The target was large ribosomal subunit protein uL13 from Clostridium novyi.

Target sequence: MKSYLAKENEVQRKWYVIDVEGKPLGRAASQVATILRGKNKPTYTPNVDTGDYVIILNAEKVALTGKKLDQKMLRHHSLYPGGLKEISYKKALESKPEFVFQEAVRRMLPQGPLGRKMLKKLKVYRGSEHNQEAQKPEVLELRY

Starting minibinder: DLLDYYVEVFMDLYEQYYDQGLSSDEAFKRALKEVREKAIEEGKSEDERMNIYIAIMVAVMLANQ

All structures here were computer models, and all effects on binding were predicted from them, not measured.

## Candidate 1: position 57

Glutamine in place of Met57 was predicted to leave the binder less able to bind the target. From the binder's third helix, methionine had rested against the target's Ser88, Tyr89 and Ala92. Glutamine kept only Tyr89, and new backbone hydrogen bonds involving that residue apparently did not make up for the lost nonpolar packing. The starting design remained the template, meaning the best design so far, on which the next swap was made.

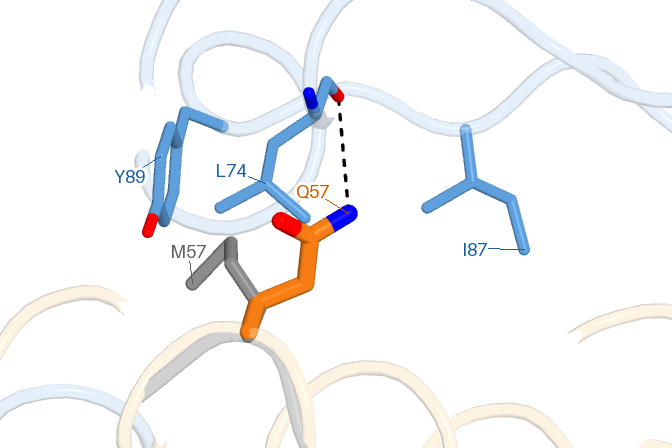
Glutamine (orange) in place of Met57 (gray, old binder overlaid on the new pose), with target Leu74, Ile87 and Tyr89 in blue. Throughout, dashed lines are the polar contacts of just the one model drawn; some don't hold up in repeat predictions, and the text doesn't count them.

## Candidate 2: positions 3, 4 and 47

For histidine in place of Leu3, asparagine in place of Asp4 and isoleucine in place of Asp47, predicted binding was far lower. The binder's Leu3 had touched target Phe99, while its Asp4 had formed salt bridges with target Arg106 and Arg107, and its Asp47 with target Lys96. The variant could not be placed reliably on the target. Lost charge pairing was a plausible cause, though no single swap could be blamed.

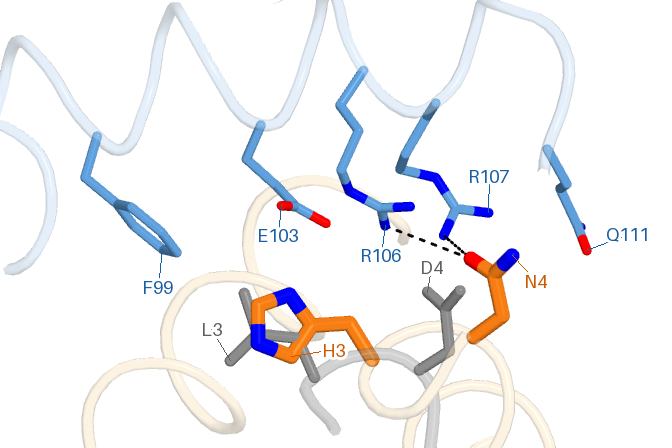
Histidine in place of Leu3 and asparagine in place of Asp4, with target Phe99, Arg106 and Arg107.

## Candidate 3: position 28

With tyrosine in place of Phe28, the binder was expected to hold on about as tightly as the template. This second-helix ring went from grazing target Leu84 to resting on target Pro81, apparently an even trade. The swap was not kept.

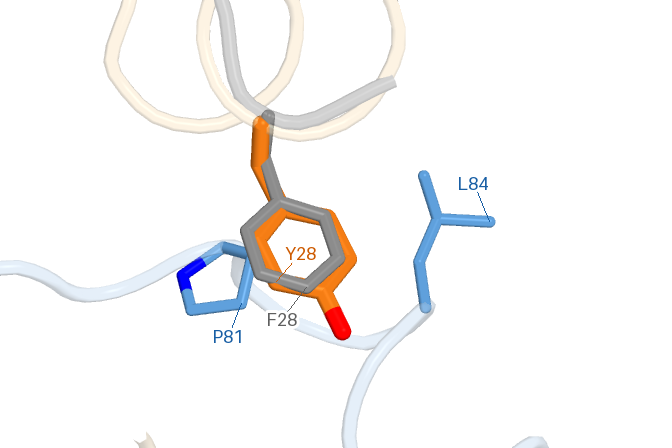
Tyrosine in place of Phe28, with target Pro81 and Leu84.

## Candidate 4: positions 4, 7 and 24

Glutamate in place of Asp4, glutamine in place of Val7 and phenylalanine in place of Ser24 left the modelled binder less able to bind. Its Glu4 paired with target Arg106 but no longer Arg107. Its Gln7 hydrogen-bonded to target Glu103 where valine had skimmed Arg107, and its Phe24 found no lasting partner where serine had brushed target Tyr80. The binder also shifted. Losing the Arg107 bridge may have mattered, but the swaps were not separated, and all were dropped.

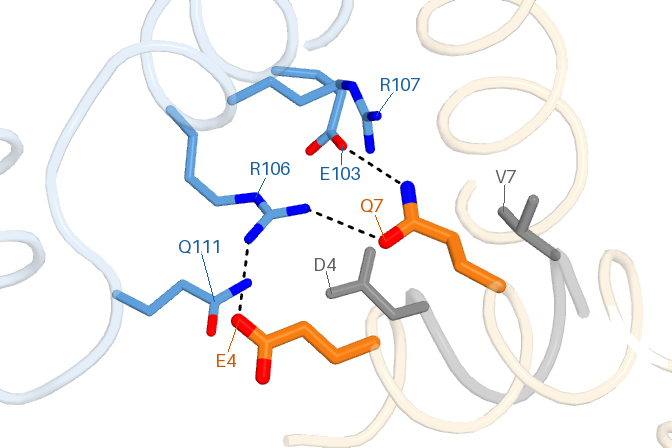
Glutamate in place of Asp4 and glutamine in place of Val7, with target Glu103, Arg106 and Arg107.

## Candidate 5: position 64

For aspartate in place of Asn64, computed binding was steady. Near the end of the binder's third helix, asparagine had only brushed target Leu69 and Leu79, whereas aspartate lay against target Lys68. The binder moved and picked up contacts with target Val100 and the Ser88 backbone, without net benefit, so the template stood.

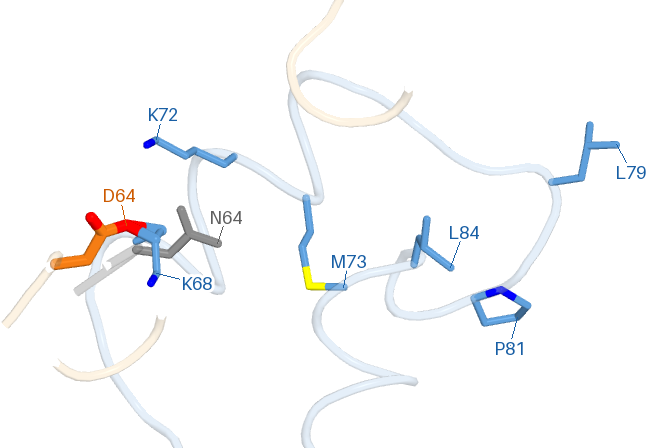
Aspartate in place of Asn64, with target Lys68, Lys72 and Leu79.

## Candidate 6: position 65

With leucine in place of Gln65, the binder's predicted grip was about as tight as the template's. Its last residue went from hardly reaching target Gly26 and Arg27 to lying against Gly26 and Leu69, in a shifted pose. Packing at a probably mobile chain end seemed worth little, and glutamine stayed.

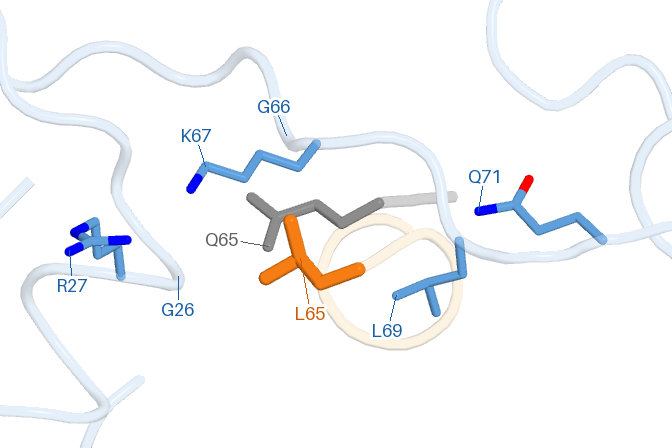
Leucine in place of Gln65, with target Gly26, Arg27 and Leu69.

## Candidate 7: position 61

Arginine in place of Met61 was predicted to make the binder less able to bind. This third-helix methionine had sat against target Leu25 and Leu64. Arginine touched Leu64 and Tyr89 instead, and the binder shifted, bringing its Phe28 onto target Lys85. A charge was probably costly on so greasy a patch, and the swap was discarded.

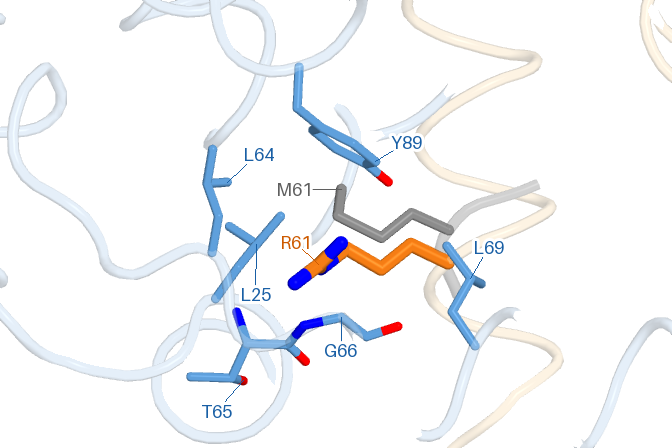
Arginine in place of Met61, with target Leu25, Leu64 and Tyr89.

## Candidate 8: position 53

For phenylalanine in place of Tyr53, predicted binding was higher. Removing the hydroxyl cost a hydrogen bond to target Ser88, but the third-helix ring still leaned on that residue and now reached target Ala92. The binder's Phe28 also met target Lys85, and its Val58 met target Val100. Nonpolar fit seemed more valuable here than the hydrogen bond. This became the template.

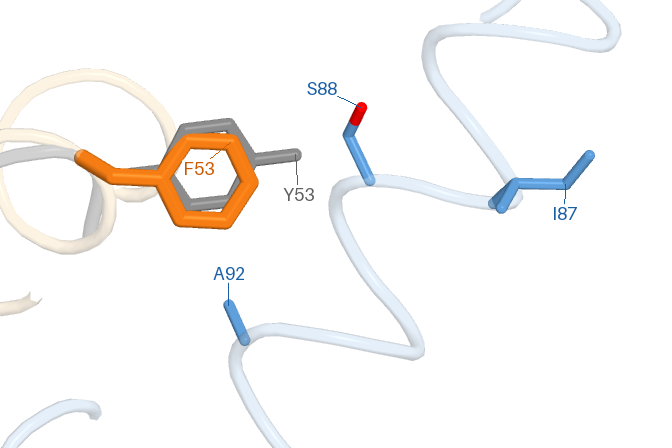
Phenylalanine in place of Tyr53, with target Ile87, Ser88 and Ala92.

## Candidate 9: position 57

With tyrosine in place of Met57, the binder was expected to hold on more loosely than the template. Tyrosine kept target Ser88 and Tyr89 and hydrogen-bonded to the serine, but lost Ala92. As the binder moved, its Phe53 also left target Ala92 and its Val58 left target Val100. The bulky ring likely disturbed the helix's seating, and as with glutamine, added hydrogen bonding did not compensate. Methionine stayed.

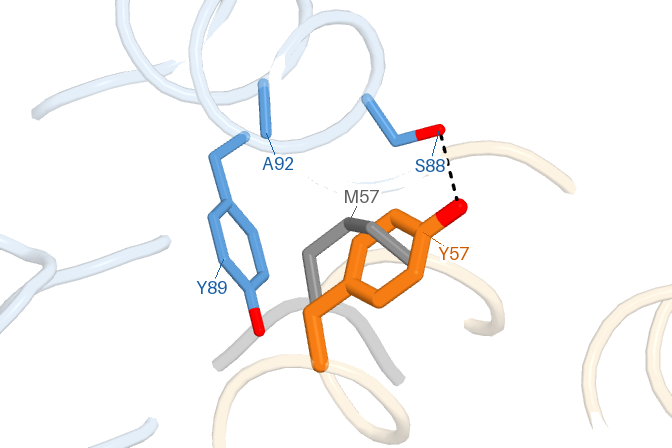
Tyrosine in place of Met57, with target Ser88, Tyr89 and Ala92.

## Candidate 10: position 61

Isoleucine in place of Met61 left the modelled binder better able to bind. It kept target Leu64 and Tyr89 while giving up Leu25. The binder's Gln65 gained a hydrogen bond to the target's Leu64 backbone, and its Asn64 eased off target Leu69. The contacts alone did not explain the gain, though a stiffer hydrophobic side chain may have suited the patch. The swap was carried forward.

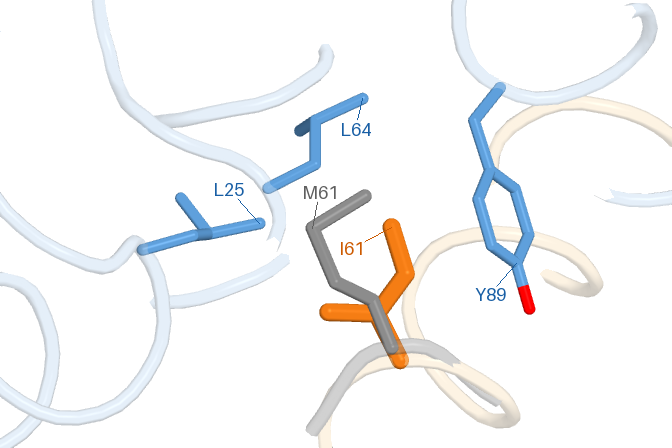
Isoleucine in place of Met61, with target Leu25, Leu64 and Tyr89.

## Candidate 11: position 12

For asparagine in place of Asp12, computed binding was essentially unchanged. This first-helix aspartate had paired with target Arg75 in the starting design, but had no persistent contact in the current template, and asparagine made none either. The charge seemed dispensable, and the template was left alone.

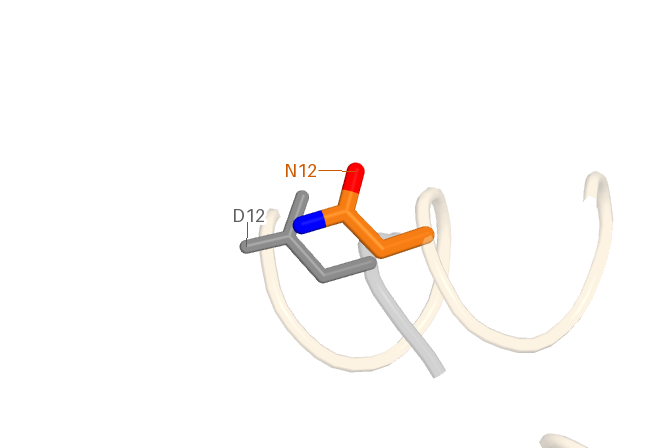
Asparagine in place of Asp12, with no target residue near enough to draw.

## Candidate 12: position 64

With aspartate in place of Asn64, now on the updated template, the binder was predicted to hold on about as tightly as before. Glancing contacts with target Leu69, Leu79 and Tyr89 gave way to packing against Leu69 and Met73, nonpolar partners that presumably offered a carboxylate little. The swap was not adopted.

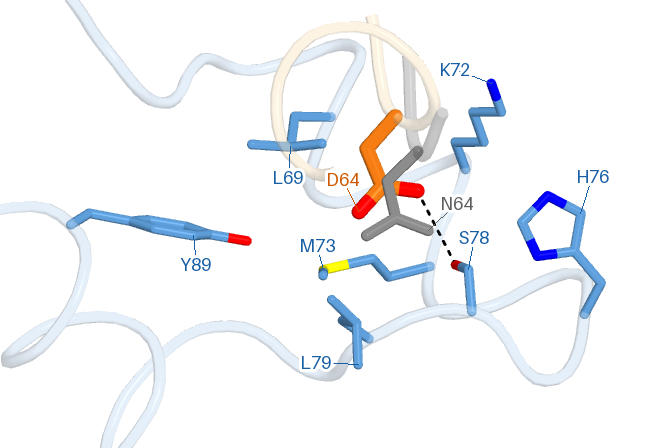
Aspartate in place of Asn64, with target Leu69, Met73 and Tyr89.

## Candidate 13: position 51

Methionine in place of Asn51 was expected to leave the binder less able to bind. It preserved this third-helix position's contact with target Phe99 but lost the hydrogen bond to target Lys96. Meanwhile the binder's Leu3 gained target Phe99 and its Met57 lost target Ser88. Here a polar group seemed to earn its place, and asparagine stayed.

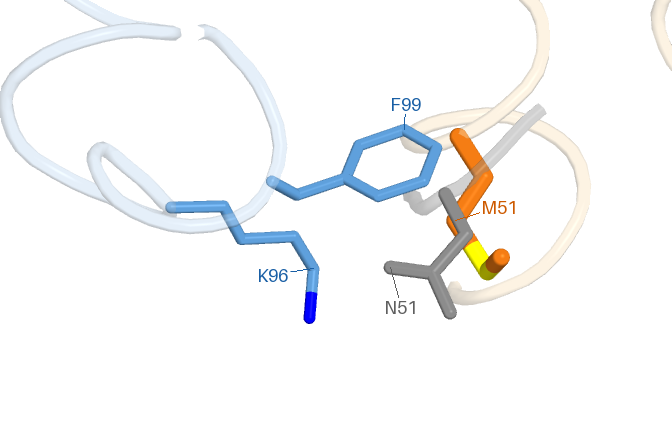
Methionine in place of Asn51, with target Lys96 and Phe99.

## Candidate 14: position 4

For alanine in place of Asp4, predicted binding was lower. The binder's aspartate had bridged to target Arg106 and Arg107, despite sitting near the like-charged target Glu103. Alanine made no stable contact, which suggested that the attraction had outweighed the repulsion. This isolated a position also changed in candidates 2 and 4, and aspartate was retained.

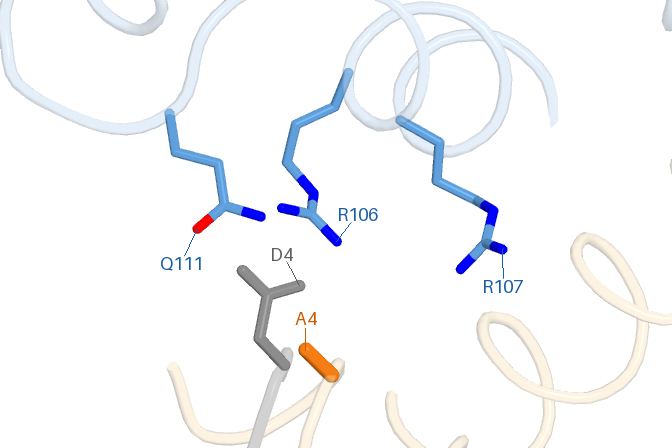
Alanine in place of Asp4, with target Arg106, Arg107 and Gln111.

## Candidate 15: position 65

With proline in place of Gln65, the modelled binder held on about as tightly as the template. Hydrogen bonds to the backbone of target Gly26 and Leu64 disappeared, leaving a faint touch on target Lys67. As with leucine, the terminal contacts appeared to count for little, and the swap was set aside.

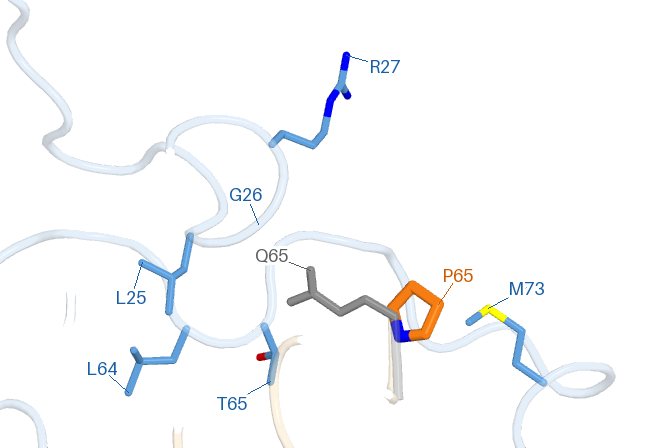
Proline in place of Gln65, with target Gly26, Leu64 and Thr65.

## Candidate 16: positions 24, 53 and 61

Aspartate in place of Ser24, glycine in place of Phe53 and valine in place of Ile61 were predicted to leave the binder less able to bind. Its position 24 lost a hydrogen bond to target Lys85, glycine abandoned target Ser88 and Ala92, and valine touched target Leu25 instead of Leu64 and Tyr89. The binder shifted, its Met57 trading target Ser88 for Val100. Reduced packing and glycine's tendency to loosen helices were plausible causes, but could not be untangled. None of the swaps was kept.

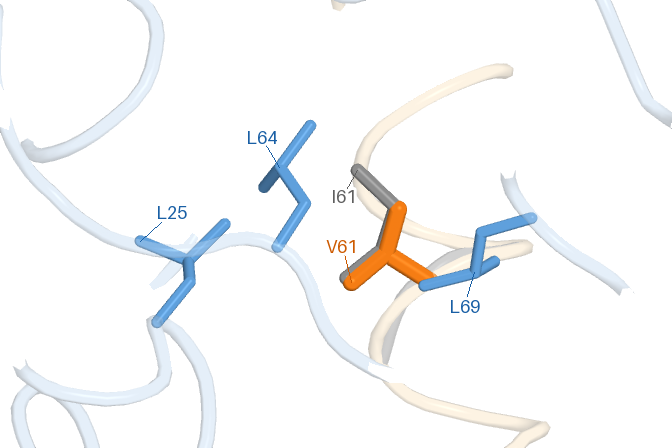
Valine in place of Ile61, the old binder overlaid on the new pose, with target Leu25, Leu64 and Leu69.

## Candidate 17: positions 55, 57 and 64

For serine in place of Ala55, isoleucine in place of Met57 and aspartate in place of Asn64, computed binding was higher. Serine hydrogen-bonded to target Glu103, which alanine had simply leaned on, and that glutamate no longer crowded the binder's Asp4. Isoleucine covered target Tyr89 and Ala92 where methionine had covered Ser88 and Tyr89, and aspartate turned a light touch on Tyr89 into a hydrogen bond. Aspartate alone had been neutral, hinting that the other swaps or the combination mattered. All three entered the template.

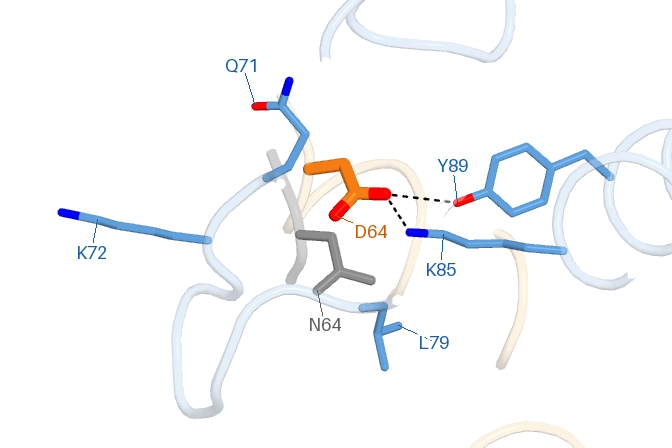
Aspartate in place of Asn64, with target Leu79, Lys85 and Tyr89.

## Candidate 18: position 11

With glutamate in place of Met11, the binder was predicted to hold on more tightly than the template. Methionine had made no consistent contact and glutamate only grazed target Tyr80, so direct contacts explained little. Nearby on the binder's first helix, however, Phe10 settled onto target Tyr80, and Tyr14 met target Ser78 and hydrogen-bonded to the Leu79 backbone. Engaging this target loop may have outweighed the binder's Phe28 leaving target Lys85 and Ser88 and its Ile57 leaving target Ala92. The swap was kept.

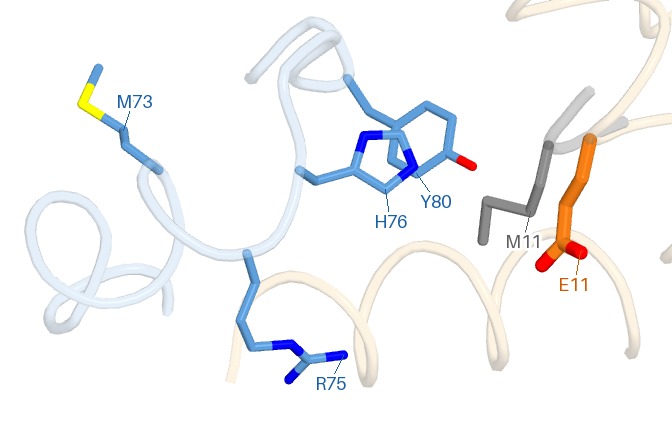
Glutamate in place of Met11, with target Arg75, His76 and Tyr80.

## The resulting design

Candidate 18 was the overall best, with far better predicted binding than the start and a confidently modelled interface. It carried Glu11, Phe53, Ser55, Ile57, Ile61 and Asp64.

Final sequence: DLLDYYVEVFEDLYEQYYDQGLSSDEAFKRALKEVREKAIEEGKSEDERMNIFISIIVAVILADQ

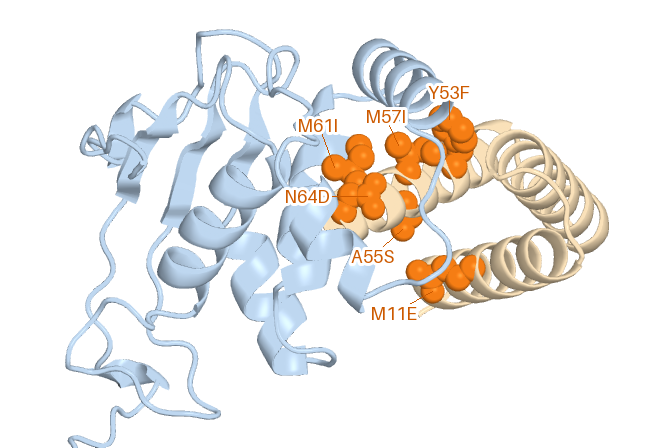
The whole final complex, with the target pale blue, the binder pale orange and side chains that differ from the start as orange spheres.

The predictions favored a hydrophobic face on the binder's third helix: phenylalanine at 53 against target Ser88 and Ala92, methionine or isoleucine at 57 against target Tyr89, and isoleucine at 61 against target Leu64 and Tyr89. The binder's Ile54, Val58 and Leu62, never varied, extended that face along the target from Ala92 to Met108, while its Phe10, Tyr14 and Phe28 met the target loop around Tyr80.

Around that core, they favored matched polar groups, most clearly the binder's Asp4 facing target Arg106 and Arg107 and its Asn51 facing target Lys96. Its Asp47 and Ser55, paired with target Lys96 and Glu103 respectively, had support only from combined swaps, and its Glu11 seemed to help indirectly. Single swaps at binder positions 12, 28, 64 and 65 made little predicted difference. The changes to avoid, by these predictions, were removing the charge at 4, losing the hydrogen bond at 51, putting glutamine or tyrosine at 57, and bringing arginine onto the hydrophobic patch at 61.